Substitutions in a minibinder against an MmcQ/YjbR family DNA-binding protein

Target, an MmcQ/YjbR family DNA-binding protein from Planctomycetota: MSPSAYRKLALALPETIEHEHMGHPDFRVGGRIFATLRPDAGLGMVRLFPAQQAEFVTQAPKVFSPVPGGWGQRGATYILLKPARAASVKAALLTAWLNTAPAKLIKKFQSGQ

Starting binder: QEDFEALAGDEEALYALASRVRKEEGLAPPDIMILLLMALEGEVDEEIIKRIYRRLKAEEAAQ

Predicted structure:
Amino acid sequence: MSPSAYRKLALALPETIEHEHMGHPDFRVGGRIFATLRPDAGLGMVRLFPAQQAEFVTQAPKVFSPVPGGWGQRGATYILLKPARAASVKAALLTAWLNTAPAKLIKKFQSGQ
Amino acid sequence: QEDFEALAGDEEALYALASRVRKEEGLAPPDIMILLLMALEGEVDEEIIKRIYRRLKAEEAAQ
Repeated sequence: MSPSAYRKLALALPETIEHEHMGHPDFRVGGRIFATLRPDAGLGMVRLFPAQQAEFVTQAPKVFSPVPGGWGQRGATYILLKPARAASVKAALLTAWLNTAPAKLIKKFQSGQ
Repeated sequence: QEDFEALAGDEEALYALASRVRKEEGLAPPDIMILLLMALEGEVDEEIIKRIYRRLKAEEAAQ
């Protein structure tokens, strides 16, 4: 999947705002970052809990990998975009958004689904 | 984010720790910048984190 397609999937989540630092987009909900994009490297990164990370890595180890070191041990997870399928990326972005969004927004989202 | 929060008021200490992470864990400077932004949300001026990123990039170019 292209970096542009990843960006669109991230921005499709409710109340997601894009910020950018030095050419590197990050995606925030409730003022907190849940995902980022490195367009030049074709890499996304999502904020997961360790158990969620393990599940994504097990299901698609060519797409999802832990960030090195303590960051990855706490759940920070790379998405290699080129081999990634939209359904897998959507699931990862939604999981990260759910981990990060304010409780009231999550309730509204889940009620309206 | 081991000691990053304890260092929120100390740009030089944050840089020293970030530099060690880059060299020892092999993280690219853009990833370190983003991880610092996540770990230090609301505790550190983002301009400090941007300066650290630029210093890491300069280190990398000098290798």

All structures and binding outcomes described here were computed rather than measured.

1. Q1F replaced the binder's N-terminal Gln1, which only grazed target Arg74. The substitution was predicted to be tolerated, without benefit, and the starting design remained the baseline. Phe1 made the same marginal contact, suggesting that the ring found little to rest against.

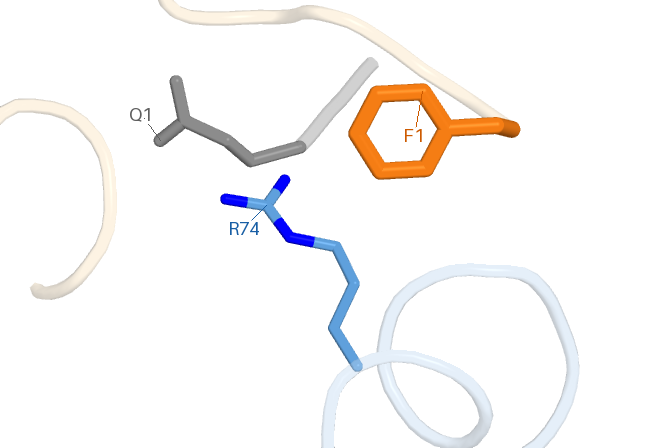
Q1F near target Arg74, with the old binder laid onto the new pose, the old side chain in gray, the new one in orange and the target residue in blue. In every panel, a dashed line is a polar contact in that particular model; the text goes by what most predictions agree on, which may be fewer bonds.

2. Q1H+D31L+I34V changed the terminus and two residues of binder helix 2. Asp31 had formed a salt bridge with target Arg38 and a hydrogen bond to target Tyr78, while Ile34 lay against target Thr36. The variant was predicted to weaken binding and was dropped. It could not be placed reliably on the target, so its contacts were unknown. Losing the polar bonds of Asp31 was a plausible cause, but the three effects could not be separated.

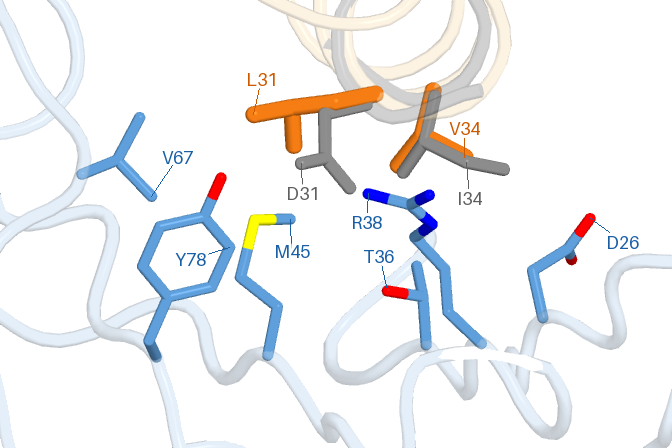
D31L and I34V with target Asp26, Thr36, Arg38, Met45, Val67 and Tyr78.

3. L14I altered Leu14 in binder helix 1, which had no lasting contact with the target. Predicted binding was essentially unchanged, and the baseline stood. Ile14 also stayed clear of the interface.

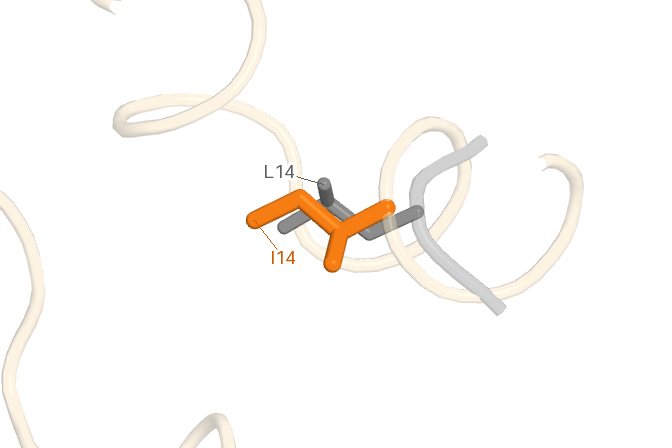
L14I, with no target residue near enough to be drawn.

4. M33N replaced a helix 2 methionine that rested against target His21, Met22 and His24. The calculation showed no preference, and Met33 was retained. Asn33 hydrogen-bonded to target His21. Binder Ile34 and Leu37 gained contacts with target Asp26 and Ile33, respectively, while binder Ala39 left target Trp71. The new interactions may have offset the lost packing.

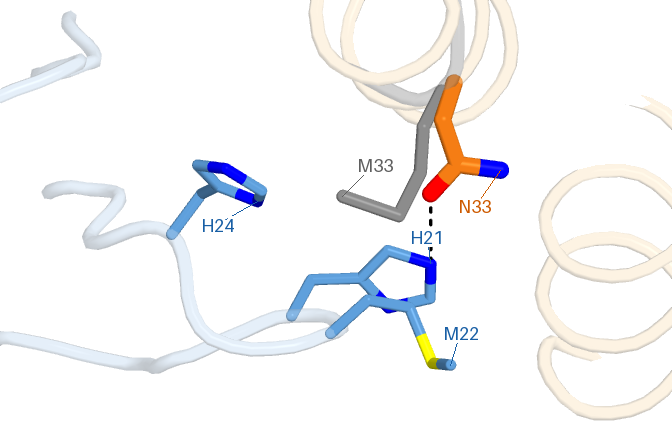
M33N with target His21, Met22 and His24.

5. L27V shortened a binder loop residue that touched target Pro68. It was predicted to be tolerated but was not adopted. Val27 still reached the proline, so a smaller hydrophobic group seemed sufficient. A new contact from binder Asp31 to target Met45 and a hydrogen bond from binder Tyr53 to target His24 brought no net gain.

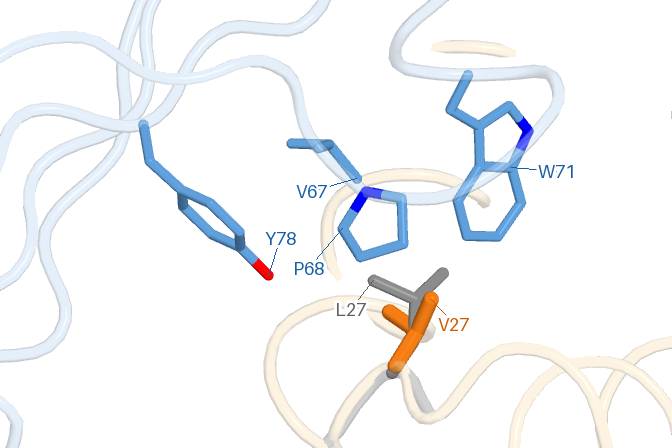
L27V with target Val67, Pro68, Trp71 and Tyr78.

6. I34Y+L35V changed neighbors in helix 2, where Ile34 had contacted target Thr36 and Leu35 had contacted target Met45 and Trp71. The modelled interface improved, and this variant became the baseline. Tyr34 lay against target His21, His24, Asp26, Ile33 and Thr36, hydrogen-bonding to the aspartate and to the backbone of both histidines. Val35 kept the leucine's partners. Elsewhere, binder Val21 and Leu27 met target Trp71, while binder Glu46 lost its salt bridge to target Arg28. A ring tipped with a hydroxyl appeared to suit the partly polar site, although this variant alone could not assign the credit.

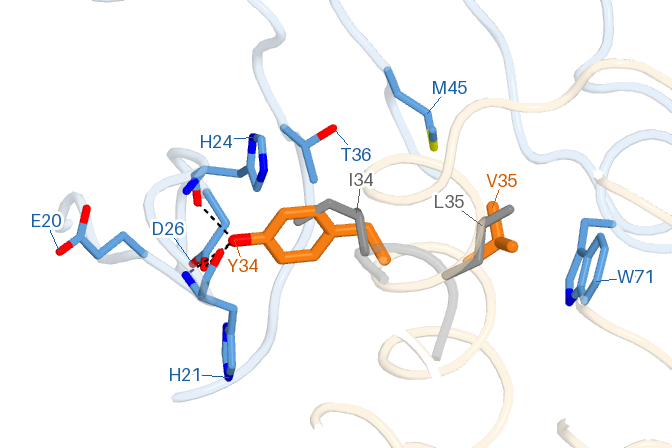
I34Y+L35V with target residues including His21, His24, Asp26, Thr36, Met45 and Trp71.

7. V35L restored leucine where binder Val35 touched target Met45 and Trp71. The reversion was predicted to strengthen binding and was carried forward. Leu35 had the same partners and probably filled the space better; leucine also suits a helix better than the beta-branched valine. Contact with target Trp71 shifted from binder Val21 and Leu27 to Ala39. The baseline now differed from the start only by I34Y, which identified the tyrosine as the source of the earlier gain.

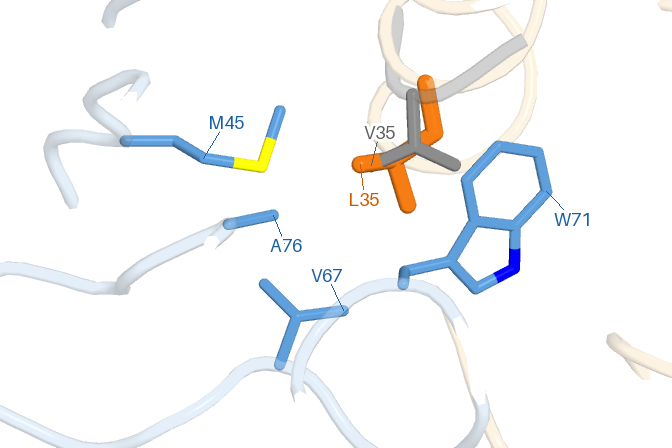
V35L with target Met45, Val67, Trp71 and Ala76.

8. K50E reversed the charge of a helix 3 residue lying against target His21 and Met22. It was favored by the calculation and entered the baseline. Glu50 kept the methionine contact and hydrogen-bonded to target His21, a bond that binder Glu46 gave up. Binder Val21 and Leu27 returned to target Trp71 in place of Ala39. A carboxylate was probably a better partner for the histidine than a positively charged lysine.

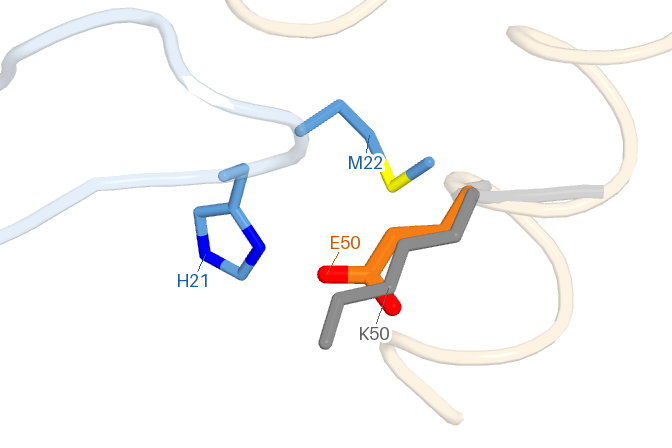
K50E with target His21 and Met22.

9. E41R replaced a binder loop glutamate that formed salt bridges with target Arg32 and Arg47. The modelled interface deteriorated, and the baseline was kept. Arg41 brought its positive charge close to both arginines. Exchanging attraction for repulsion likely outweighed the bonds that binder Glu46 regained with target His21 and Arg28.

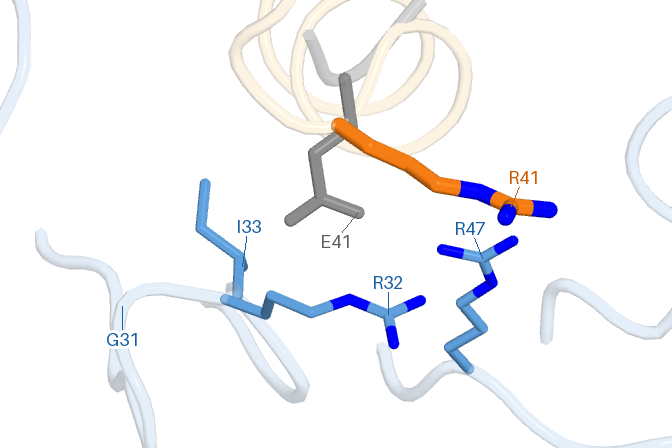
E41R with target Gly31, Arg32, Ile33 and Arg47.

10. Q1R+E2F+P30G changed two terminal residues that brushed target Arg74, along with Pro30 in helix 2, which sat against target His24 and Arg38. The variant was predicted to be severely damaging and was discarded. Arg1 skimmed target Gly70 and Gln73, and Phe2 reached target Trp71. Gly30 kept only a faint contact with target His24, which also lost its contacts with binder Met33 and Tyr53. Replacing a rigid proline with a flexible glycine may have loosened this patch, though the terminal substitutions could have contributed.

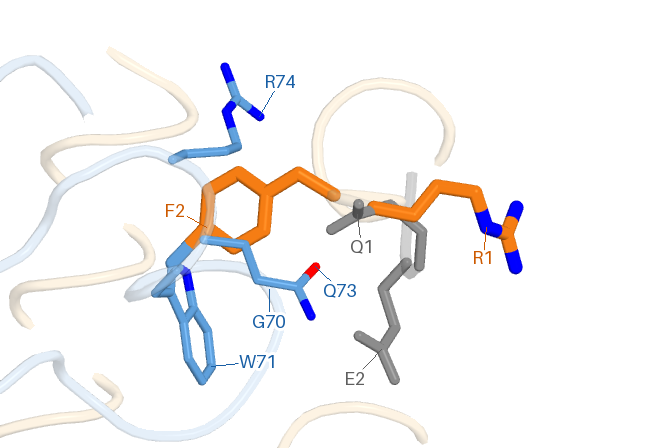
Q1R and E2F with target Gly70, Trp71, Gln73 and Arg74, the old binder laid onto the new pose.

11. Q1N shortened the binder's terminal glutamine, which lightly touched target Arg74. The calculation was indifferent, and the baseline stayed. Asn1 had no consistent partner, implying that the original contact mattered little.

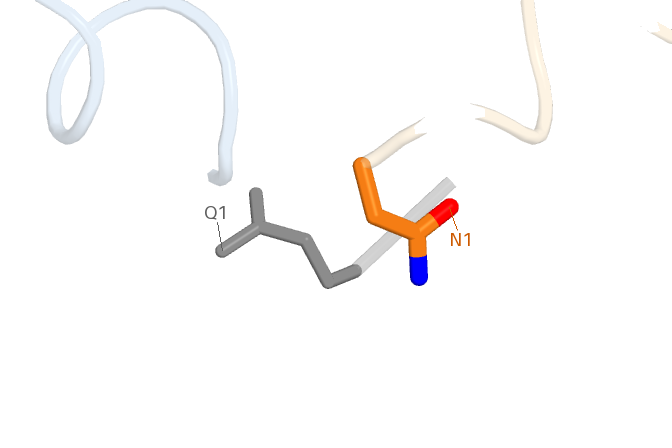
Q1N with the old binder laid onto the new pose and no target residue near enough to be drawn.

12. E25D+L27I changed Glu25 in helix 1, at the fringe of target Pro68 and Gly69, and Leu27, which now contacted target Val67, Pro68 and Trp71. The pair was predicted to be neutral and was not kept. Asp25 remained peripheral, and Ile27 held the valine and proline but lost the tryptophan. Binder Ala39 replaced Val21 against target Trp71, suggesting that this surface accepted several comparable arrangements.

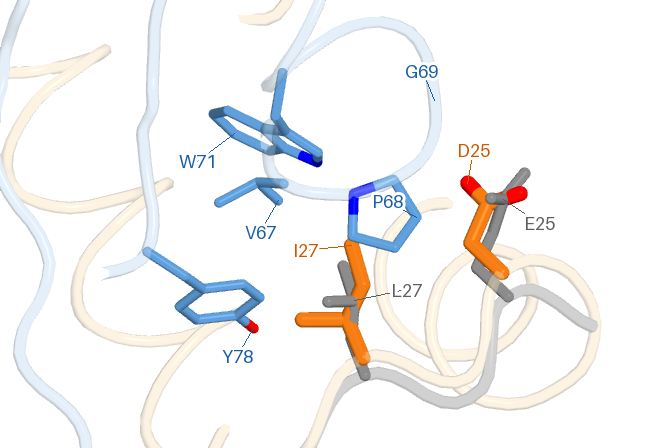
E25D+L27I with target Val67, Pro68, Gly69, Trp71 and Tyr78.

13. A28D+M38Q replaced loop residue Ala28, which grazed target Arg38, and helix 2 residue Met38, which lay against target Ile33 and Arg47. The variant was predicted to weaken binding greatly and was rejected. Asp28 formed a salt bridge with target Arg38, but binder Asp31 lost its packing there, and binder Tyr53 lost its hydrogen bond to target His24. Gln38 kept the methionine's partners. Either disturbance around the arginine or burial of a polar amide against isoleucine could have been responsible.

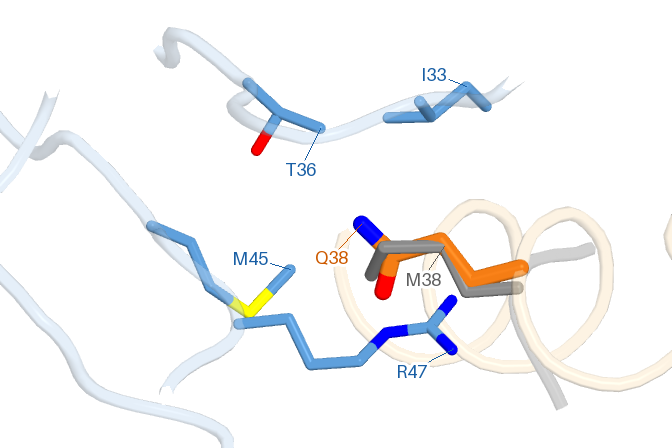
M38Q with target Ile33, Thr36, Met45 and Arg47.

14. F4I+E25P+Y34H changed binder Phe4, which touched target Trp71, the peripheral Glu25, and Tyr34, with its bonds to target His21, His24 and Asp26. The calculation disfavored the variant, leaving the baseline in place. Ile4 still met the tryptophan, and Pro25 settled against target Pro68 and Gly69. His34 hydrogen-bonded to target Thr36 and the His24 backbone but no longer reached His21, Asp26 or Ile33. Its shorter reach was a likely cause, although it was not tested alone.

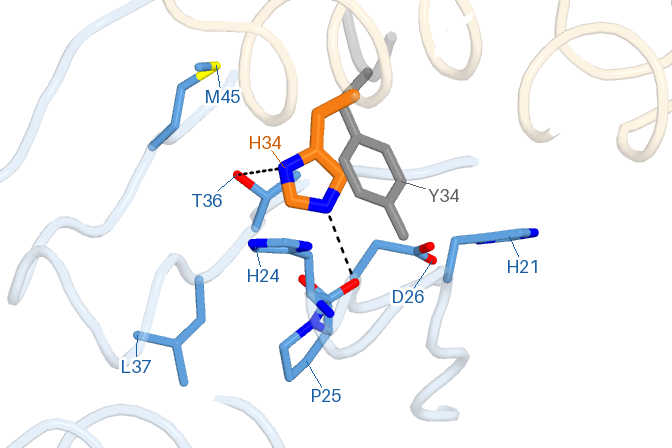
Y34H with target residues including His21, His24, Asp26 and Thr36.

15. E25V+L27M+E46T changed binder Glu25 and Leu27, both beside target Pro68, and Glu46 in helix 3, which rested on target His21. All three together were predicted to be tolerated, and none was carried forward. Val25 touched target Pro68, Met27 touched target Pro68 and Trp71, and Thr46 kept the histidine contact. These positions seemed to place few demands on the side chain.

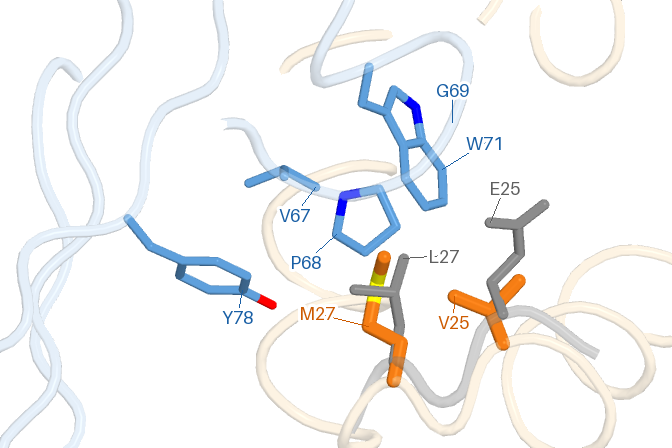
E25V and L27M with target Val67, Pro68, Gly69, Trp71 and Tyr78.

16. A28E placed an acid where binder Ala28 just reached target Arg38. It was predicted to be damaging and was dropped. Glu28 lay against the arginine without forming a salt bridge, and binder Val21 and Leu27 lost target Trp71, although other contacts formed, including one from binder Leu35 to target Val67. The contacts gave no clear explanation. Taken with variant 13, the result hinted that a larger, acidic residue here disturbed the seating of the loop.

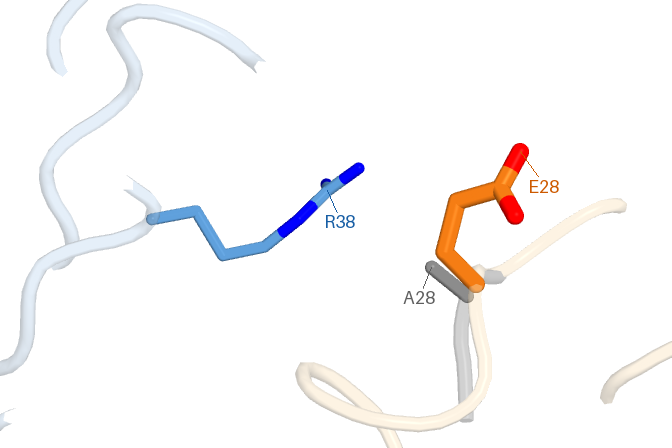
A28E with target Arg38.

17. L27I, on its own, replaced the binder leucine that contacted target Val67, Pro68 and Trp71. The modelled interface neither improved nor deteriorated, so Leu27 stayed. Ile27 kept the same partners, consistent with a need for hydrophobic bulk more than for a particular shape.

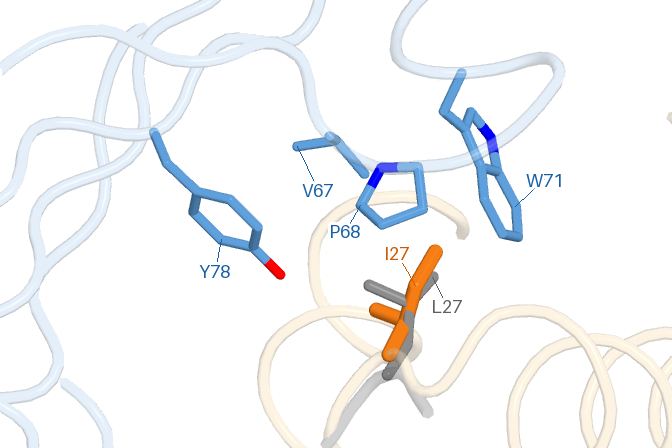
L27I with target Val67, Pro68, Trp71 and Tyr78.

18. E25D+A39E+E41R changed the peripheral Glu25, Ala39 in helix 2, which brushed target Trp71, and Glu41, which bridged target Arg32 and Arg47. The combination was predicted to be advantageous and became the baseline. Glu39 hydrogen-bonded to target Trp71 and formed a salt bridge with target Arg74. Asp25 stayed marginal, and Arg41 lay against target Arg32 despite their like charges. Binder Asp31 and Ile32 gained contacts with target Met45 and Trp71, respectively. Because E41R had been disfavored alone and E25D had appeared in a neutral pair, the bonds of Glu39 plausibly outweighed a cost at position 41, but no variant isolated A39E.

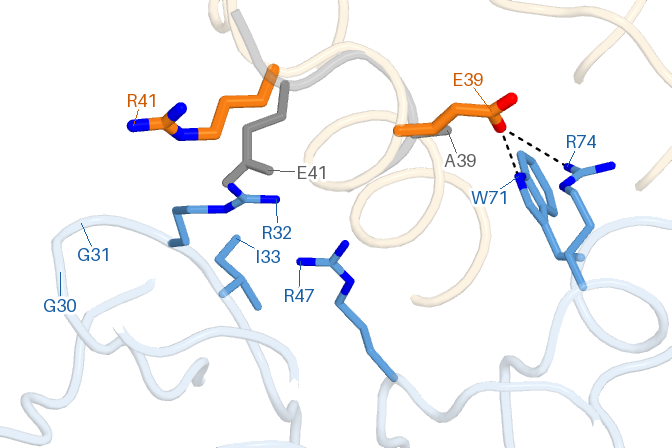
A39E and E41R with target residues including Arg32, Arg47, Trp71 and Arg74.

19. Q1N was applied to the new baseline, in which binder Gln1 still grazed target Arg74. Predicted binding stayed about level, and the substitution was not adopted. Asn1 made the same faint contact, again suggesting that this position contributed little.

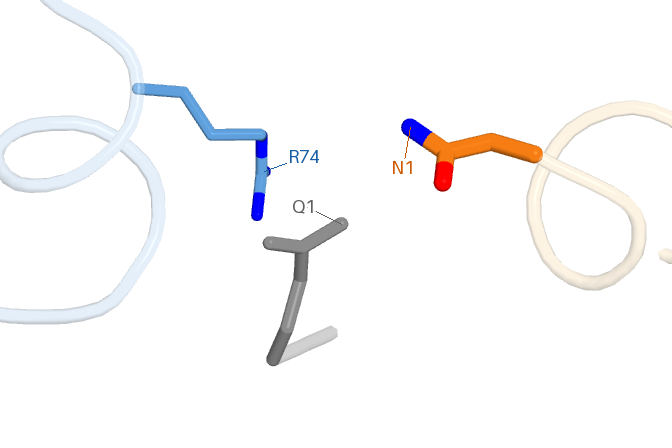
Q1N near target Arg74, with the old binder laid onto the new pose.

The best design was variant 18, which carried E25D+I34Y+A39E+E41R+K50E relative to the start. The calculation favored it over the starting binder by a wide margin and modelled its interface with confidence.

Final binder: QEDFEALAGDEEALYALASRVRKEDGLAPPDIMYLLLMELRGEVDEEIIERIYRRLKAEEAAQ

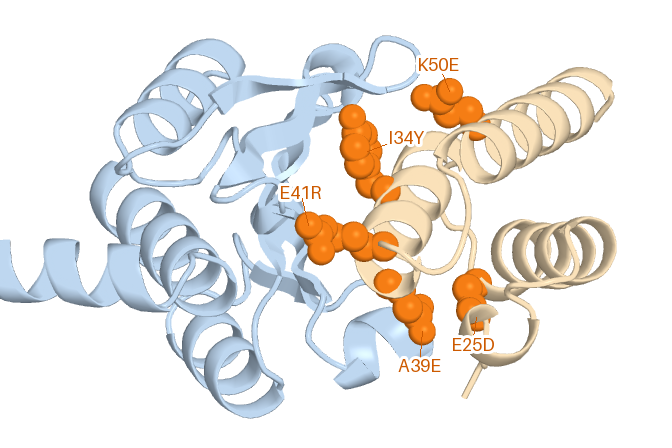
The whole final complex, with the target in pale blue, the binder in pale orange and the side chains that differ from the start as orange spheres.

The predictions favored an interface carried by binder helix 2. The clearest preferences were tyrosine at 34, hydrogen-bonding to target Asp26 and the His21 and His24 backbone, and leucine over valine at 35, against target Met45 and Trp71. In helix 3, glutamate was preferred to lysine at 50, beside target His21. Less direct evidence, from combined substitutions, supported glutamate at 39 for target Trp71 and Arg74, proline at 30 for target His24 and Arg38, aspartate at 31 for target Arg38 and Tyr78, and methionine at 38 for target Ile33 and Arg47. Binder position 27 accepted several hydrophobic side chains, position 33 accepted asparagine, and positions 1, 14 and 25 appeared to matter little.

The calculation disfavored an acid at binder position 28, as well as the combinations containing Gly30, Leu31 with Val34, His34 or Gln38. Although the best design carried Arg41, the only direct comparison favored glutamate there. Overall, this arginine-rich target surface was predicted to prefer acidic side chains placed where they could bond without disturbing their neighbors, around a closely packed aromatic and hydrophobic center.